Target, a DUF1659 domain-containing protein from Acetomicrobium: MAVYQPIASRLTLRLQTGADEWGKPKLKSKSIAGVDVGADASDVLTVAQAIASLLPYGLVEAQKVDTDRIA

Starting nanobody binder, numbered sequentially along its chain: QVQLVESGGGLVQAGGSLRLSCTASGRTFNLPLIAWFRQAPGKERDRVSAIVPNNGYTWYHDSVKGRFTISRDNAKNTVYLQMNSLKPEDTAVYYCAAGDIRRLLRGSGYQYWGQGTQVTVSS

Here is the predicted structure of the unmutated complex.
């Protein structure tokens, strides 16, 4: 019986760096590896906000990107 | 080298209010994340609210949304938890904690903790 086994996670921040001439947000991504695969979503979100507060950009969203082994 | 001291706990009747304070000493509020936790007898310690001082982002556990408000006073190096409409299930020891981003991301928890302040809500 095959299962997904989480082996790694990273936190990706989607940051607004500006807007185009039509008002559409310009975005960039910043990723941090080594996130606990079982980390609670509310903890990760508050940390994402803390990281973003040190940058000159607004946080549009935070993503937890997981890598699973299939075995 | 951050010391956190909680105050403002006590006994209050259901429906009442209390304001908890967490004052940092030894260094300024340069830590990126401050949170309030609570632990009732026989239960695990749960995060109740959090604030990111630099941008003012706040987070609340669903059980306290609309009743509790977290805030800060940078001039006093103090974070507050205003607790309104208190219920007996809010009875717990409340702890202030400050977090390092790296430790929190890797699941190592908050770095600095106060000694706790008792809140008791009678029915």
């Amino acid at each position: 019986m095959a299962v997904y086994q989480p082996i790694a996670s990273r936190l990706t921040l989607r940051l607004q760096t500006g807007a185009d001439e039509w008002g559409k947000p310009k975005l960039k991504s910043k990723s941090i590896a080594g996130v606990d695969v079982g980390a609670d979503a509310s903890d990760v979100l508050t940390v994402a906000q803390a990281i973003a507060s040190l940058l000159p950009y607004g946080l549009v969203e935070a993503q937890k990107v997981d890598t699973d082994r299939i075995a | 080298q951050v010391q956190l001291v909680e105050s403002g706990g006590g006994l209050v009747q259901a429906g009442g209010s209390l304001r908890l304070s967490c004052t940092a000493s030894g260094r300024t509020f340069n830590l990126p994340l401050i949170a309030w936790f609570r632990q009732a007898p026989g239960k695990e310690r749960d995060r109740v609210s959090a604030i990111v001082p630099n941008n003012g982002y706040t987070w609340y556990h669903d059980s306290v949304k609309g009743r509790f408000t977290i805030s800060r006073d940078n001039a006093k190096n103090t974070v507050y938890l205003q607790m309104n409409s208190l219920k007996p299930e809010d009875t717990a020891v409340y702890y202030c904690a400050a977090g390092d981003i790296r430790r929190l991301l890797r699941g190592s928890g908050y770095q600095y903790w106060g000694q706790g302040t008792q809140v008791t809500v009678s029915s």

All structures and binding effects here are computed estimates that only experiments could confirm.

Q: In the binder's CDR3 loop, Leu105 packs against target Val35 and Val47 and shares a backbone hydrogen bond with Asp36. Binder Arg106 grazes target Gly34 and Asp36. What happens with L105Y and R106G together?

A: By the model, this design is far less likely to bind than the starting template and has no reliable pose. Tyrosine may fit poorly between the valines, or glycine may loosen the loop, but the two effects cannot be separated.

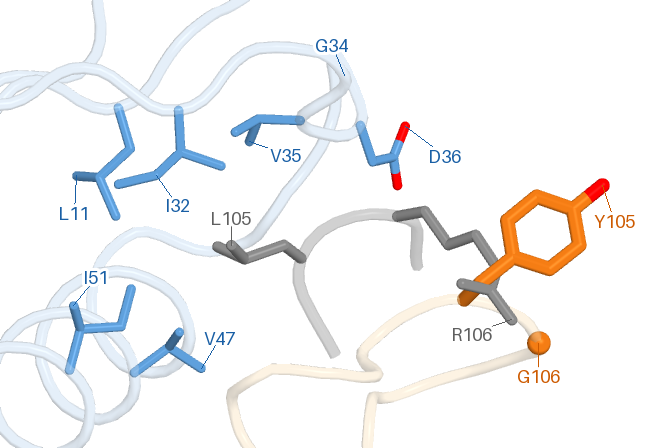
L105Y and R106G overlaid near target Val35, Asp36 and Val47, with old side chains gray, new ones orange and target residues blue. In every panel, a dashed line is a polar contact in that particular model; some don't hold up in repeat predictions, and the text doesn't count them.

Q: Binder Tyr57, in CDR2, lies against Thr46 and Gln49 on the target's helix. What does Y57S do?

A: Binding becomes much less likely, and the model cannot place the binder with confidence. Serine keeps a hydroxyl but probably lacks the breadth to cover both residues.

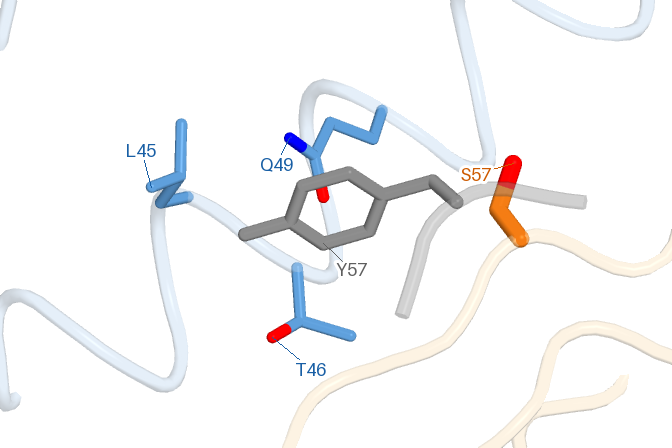
Y57S beside target Leu45, Thr46 and Gln49.

Q: Binder Asn54, also in CDR2, rests on target Ser53. How does N54G fare?

A: The model finds it about as likely to bind, so the template stays. Glycine only brushes Ser53, suggesting that the asparagine's contact adds little in this setting.

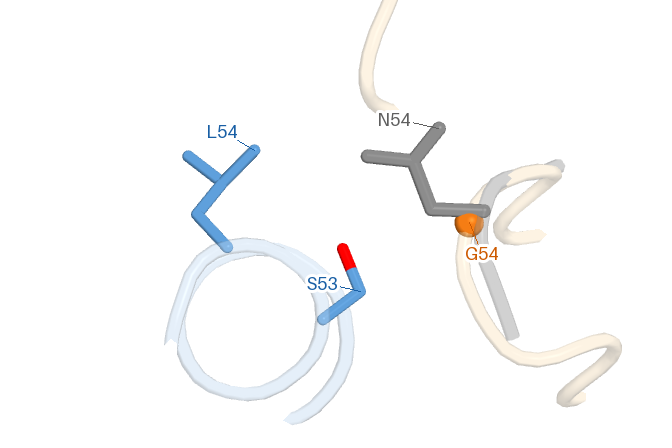
N54G near target Ser53 and Leu54.

Q: Binder Val52, in CDR2, packs against target Gln49 and Ala50, while Tyr57 covers target Thr46 and Gln49. What follows from V52K with Y57N?

A: The predicted chance of binding falls sharply, and no dependable pose emerges. Lysine brings a charge to a compact nonpolar contact and asparagine removes a ring, so either could be responsible.

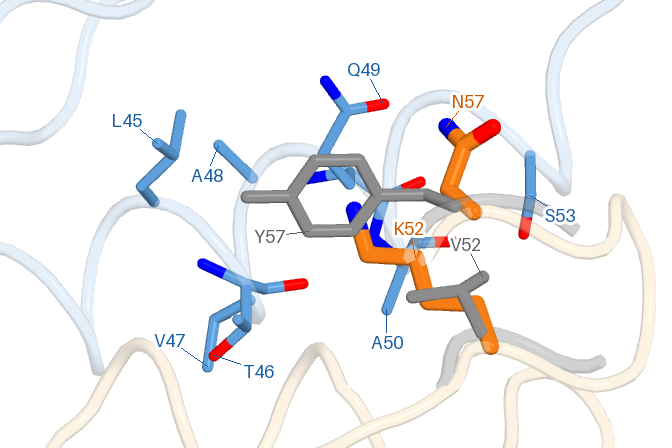
V52K and Y57N overlaid near target Thr46, Gln49 and Ala50.

Q: What about Y57N alone, replacing the ring that lies on target Thr46 and Gln49?

A: This design too is far less likely to bind, by the model, with no settled pose. A small polar residue again seems unable to stand in for the ring. Since this change suffices for a large loss, the effect of V52K remains unknown.

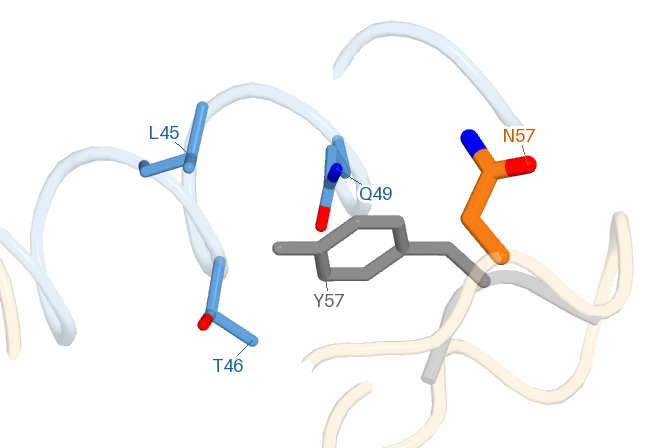
Y57N beside target Leu45, Thr46 and Gln49.

Q: Binder Gly107, in CDR3, has only a glancing contact with target Asp36. What does G107F bring?

A: The model rates this design more likely to bind, and it becomes the template. Phe107 packs against target Leu11, Ile32, Val35 and Val47, and burying that nonpolar patch plausibly explains the gain. Other contacts shift too: binder Ile101 leaves target Val47, Ala50 and Ile51 for Leu54, binder Pro32 also reaches that leucine, and binder Leu104 meets target Ile51.

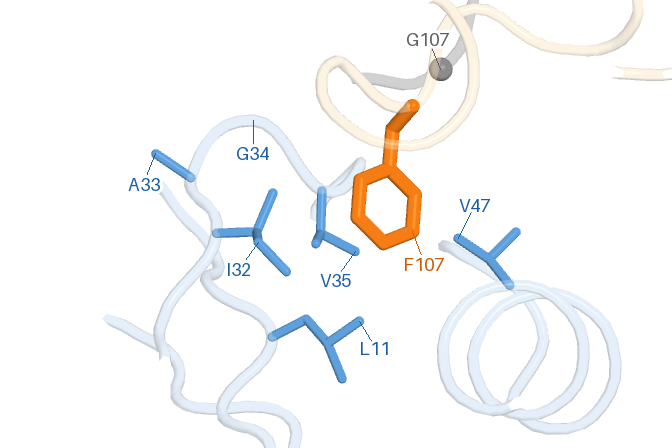
G107F in overlay with target Leu11, Ile32, Val35 and Val47.

Q: In this template, binder Leu105 sits against target Ile51. What is the effect of L105T?

A: Binding is far less likely in the model, which finds no convincing pose. Threonine is shorter and more polar, and probably cannot fill leucine's place on this hydrophobic surface.

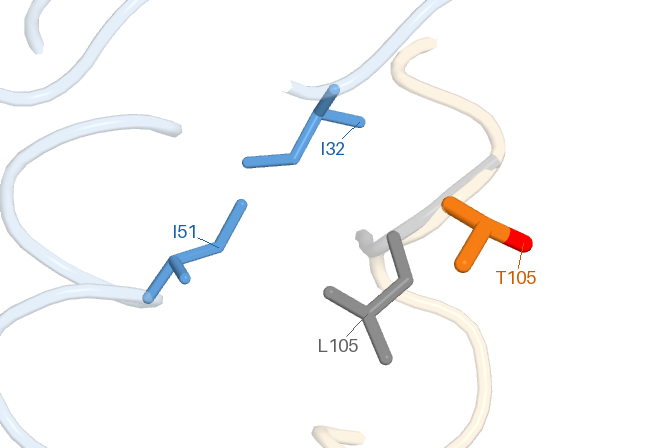
L105T overlaid near target Ile32 and Ile51.

Q: Binder Ile101, in CDR3, now packs against target Leu54. How does I101L compare?

A: It is more likely to bind, by the model, and takes over as the template. Leu101 contacts target Val47, Ala50 and Ile51. Binder Leu33 gains target Val47, and Leu105 gains target Leu11 and Ile32. Some contacts go, including binder Phe107 with target Val35. Leucine branches farther from the backbone than isoleucine, which may seat it better on the helix.

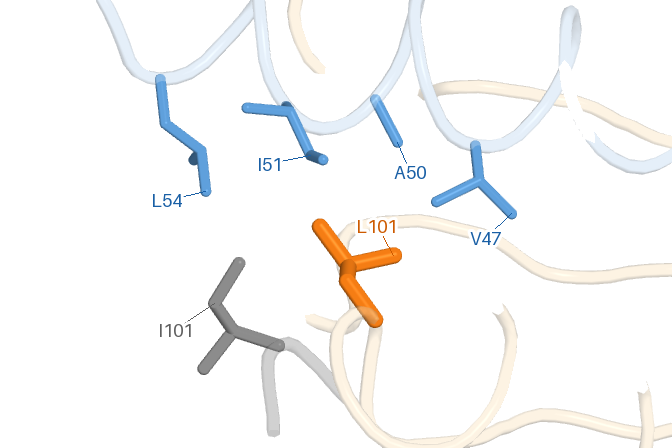
I101L in overlay with target Val47, Ala50, Ile51 and Leu54.

Q: Binder Tyr57 still covers target Thr46 and Gln49. What does Y57S do on this template?

A: Once more the model makes binding far less likely and offers no trustworthy pose. The altered CDR3 apparently cannot make up for the missing ring.

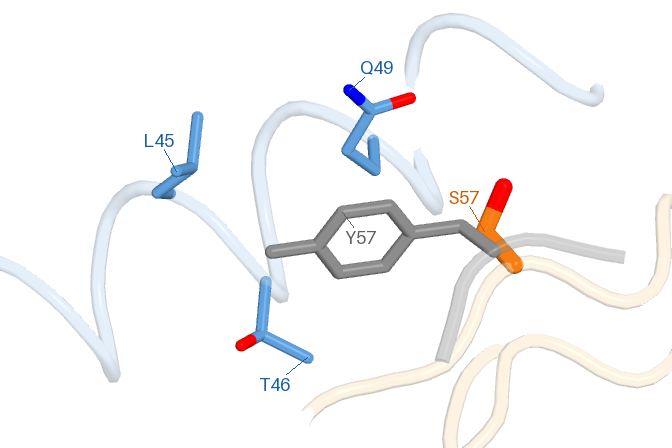
Y57S overlaid near target Leu45, Thr46 and Gln49.

Q: Binder Pro32, in CDR1, just reaches target Ala50. What comes of P32W?

A: The computed likelihood of binding drops steeply, leaving the pose uncertain. Tryptophan may be too large to sit so near the helix, or the loop may need proline's rigidity.

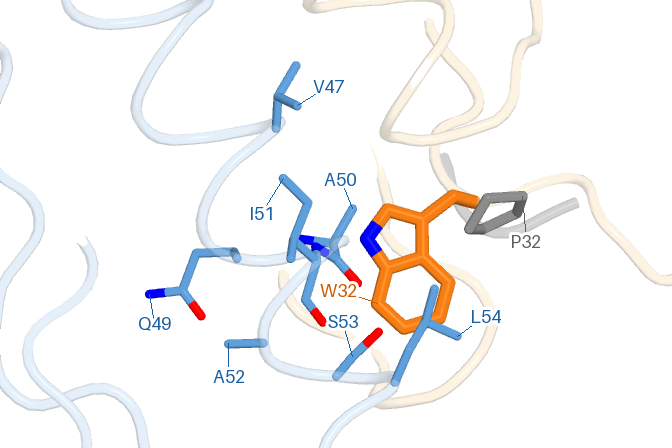
P32W overlaid near target Ala50, Ile51 and Leu54.

Q: Binder Asn54 now lightly touches target Ser53 and Leu54. How does N54L fare?

A: The model judges it less likely to bind. The new leucine packs against both residues, while binder Leu105 loses target Ile32. Added contact is no guarantee of gain, and this edge of the site may suit a polar side chain better.

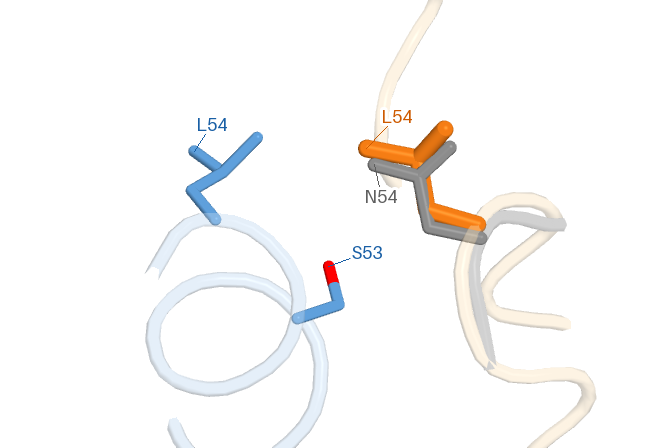
N54L beside target Ser53 and Leu54.

Q: Binder Trp59, in CDR2, leans on target Ser42. What happens with W59T?

A: Binding is about equally likely by the model, and the template is retained. Thr59 and the binder's framework Arg47 each gain a hydrogen bond to target Ser42. Binder Leu101 trades target Val47 and Ala50 for Leu54, among other shifts. The gains and losses may roughly cancel.

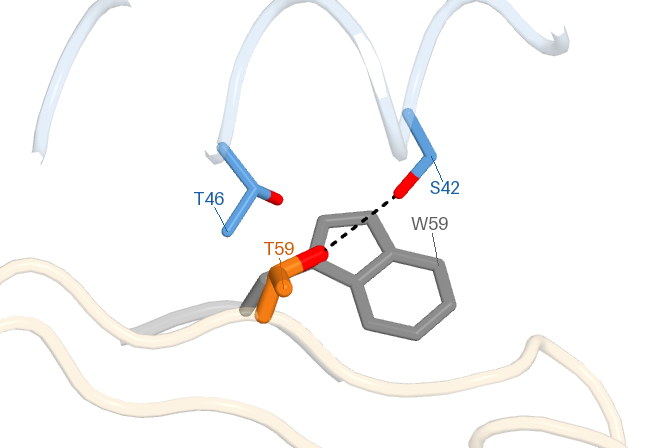
W59T beside target Ser42 and Thr46.

Q: Binder Leu105 nestles among target Leu11, Ile32, Val35 and Val47, with its backbone hydrogen-bonded to Asp36. What does L105R do?

A: The model puts binding at much lower odds and settles on no clear pose. Burying a charge among four hydrophobic side chains is probably too costly.

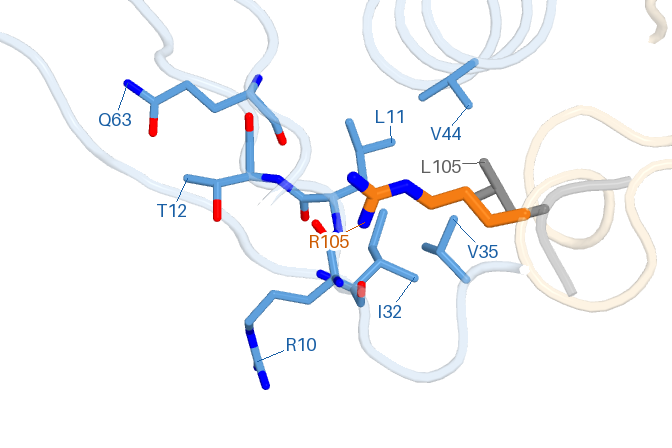
L105R overlaid near target Leu11, Ile32 and Val35.

Q: Binder Leu104, in CDR3, packs against target Val47. What is the result of L104F?

A: This design is far less likely to bind, by the model. Phe104 keeps target Val47 and adds Ile32, but binder Leu33 and Leu101 both lose that valine, and Leu105 loses target Leu11. The larger ring seems to displace its neighbors.

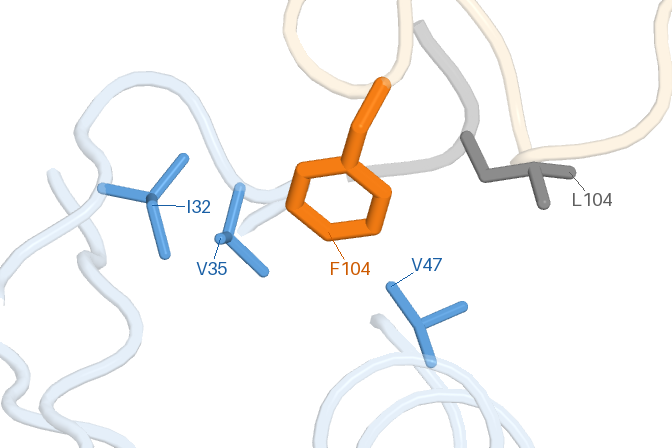
L104F in overlay with target Ile32, Val35 and Val47.

Q: Binder Leu104 touches target Val47, and Leu105 fills the patch around target Val35. What if L104I and L105N are combined?

A: Predicted binding is much less likely, with no firm pose. A polar asparagine in that patch is a plausible cause, given the other changes at 105, but isoleucine's share is unknown.

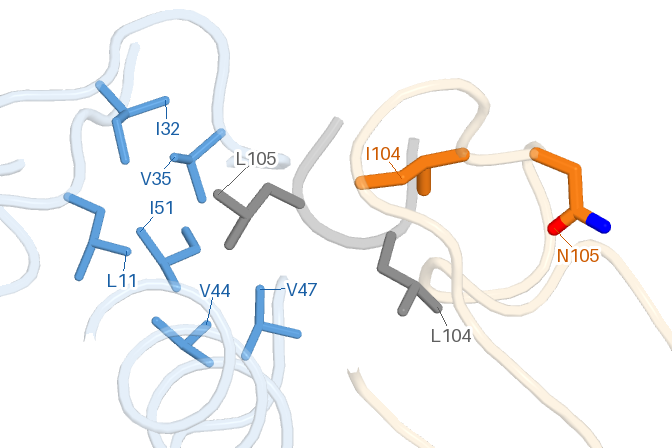
L104I and L105N overlaid near target Leu11, Ile32, Val35 and Val47.

Q: Binder Leu33, in CDR1, contacts target Thr46 and Val47, while Phe107 now only skims target Asp36. How do L33Y and F107G fare together?

A: The model considers the pair far less likely to bind. Tyr33 keeps only target Thr46, and Gly107 still skims Asp36. Binder Arg47, Leu101 and Leu105 lose packing on target Thr46, Ile51 and Ile32, respectively. Tyrosine may crowd the interface, though neither change is isolated here.

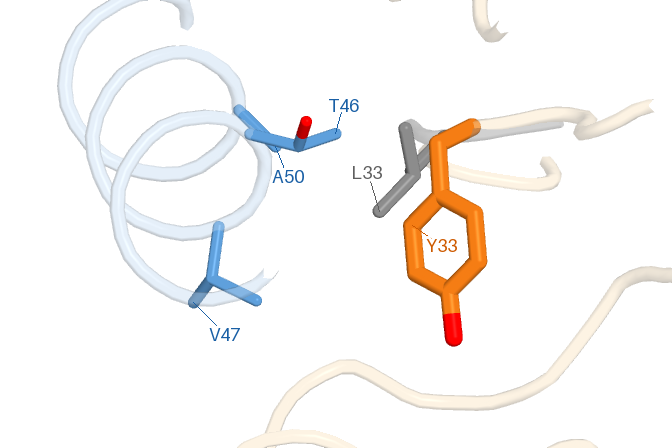
L33Y beside target Thr46, Val47 and Ala50.

Q: Binder Arg102, in CDR3, hydrogen-bonds to the backbone of target Ala33, and Leu105 occupies the hydrophobic patch nearby. What follows from R102W with L105Y?

A: Binding is again far less likely in the model, and the pose is unresolved. Losing arginine's bond could matter, as could forcing a ring into leucine's place. Both designs with Tyr105 fare badly, but each carries a second change.

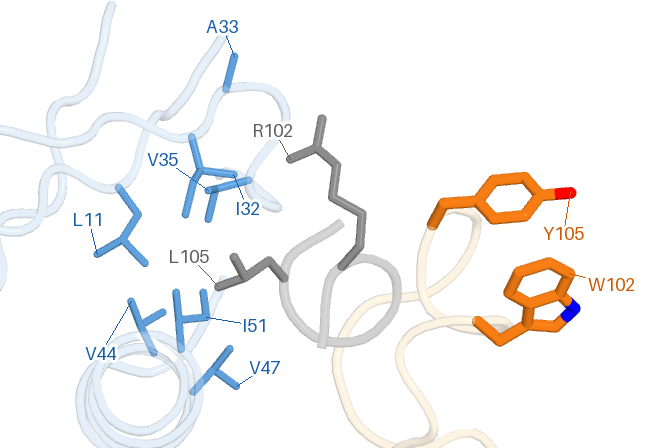
R102W and L105Y overlaid near target Ile32, Ala33 and Val35.

Q: Binder Asn54 grazes target Ser53 and Leu54. What does N54G do on the current template?

A: It is less likely to bind, by the model. Glycine brushes only Ser53, and binder Leu33 loses target Val47. The same change was neutral earlier, so its effect seems to depend on the rest of the binder.

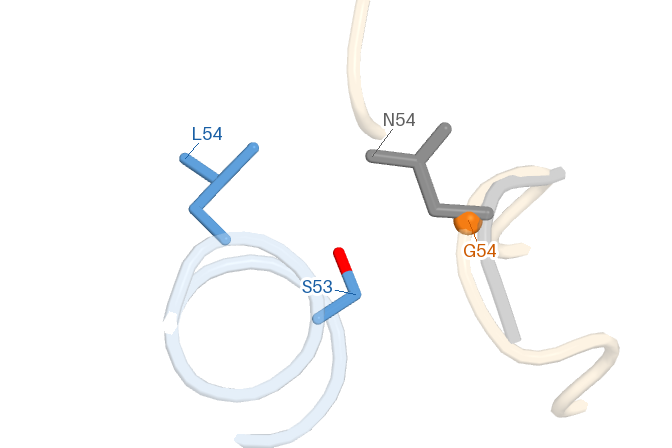
N54G near target Ser53 and Leu54.

Q: Binder Thr58, in CDR2, has no lasting target contact, and Phe107 only skims target Asp36. What do T58S and F107G do together?

A: The model finds this design more likely to bind, making it the new template. Ser58 has no lasting contact either, and Gly107 stays near target Asp36. Binder Asn54 gains a hydrogen bond to target Ser53, and Trp59 reaches target Thr46. Binder Asn55 loses its hydrogen bonds to target Gln49, and Leu105 loses target Ile32. These contacts do not clearly explain the gain, and neither change can be credited alone, though Phe107 had already left the patch it first covered.

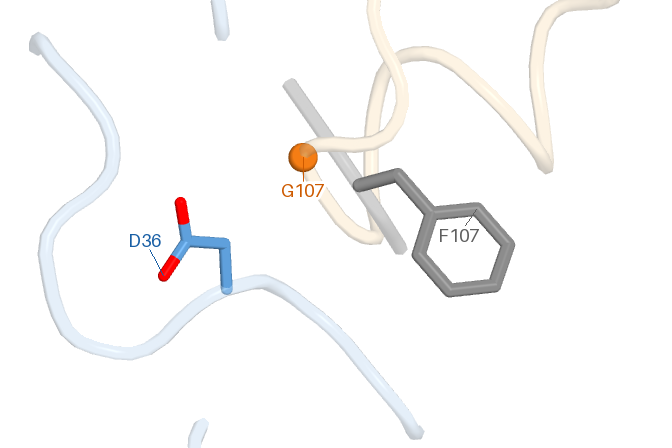
F107G near target Asp36.

That design is the best overall and is far more likely to bind than the start, by the model. It has a confidently predicted interface and carries T58S and I101L, with position 107 back to glycine.

Final binder: QVQLVESGGGLVQAGGSLRLSCTASGRTFNLPLIAWFRQAPGKERDRVSAIVPNNGYSWYHDSVKGRFTISRDNAKNTVYLQMNSLKPEDTAVYYCAAGDLRRLLRGSGYQYWGQGTQVTVSS

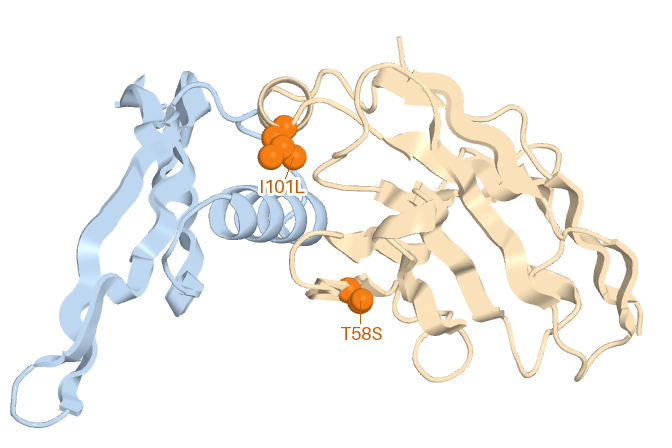
The final complex, with the target pale blue, the binder pale orange and the side chains that differ from the start as orange spheres.

The predictions favor closely fitting aliphatic side chains on this target's hydrophobic face. Binder Leu101 covers target Val47, Ala50 and Ile51, while binder Leu33 and Leu104 converge on the same valine. Binder Leu105 meets target Leu11, Val35 and Val47 and bonds through its backbone to Asp36.

Along the helix, they favor tyrosine's broad ring at binder position 57, over target Thr46 and Gln49. Binder Val52 packs on target Gln49 and Ala50, and Asn54 supplies a polar partner for target Ser53. Binder Arg47, never varied, forms a salt bridge with target Asp43 and hydrogen bonds with Thr46 and the Ser42 backbone. Binder position 59 accepts tryptophan or threonine, and the value of a ring at 107 depends on context.

The predictions argue against small polar residues at binder position 57, polar or charged ones at 105, leucine or glycine at 54 in the later template, and bulky rings at 32, 104 and possibly 33.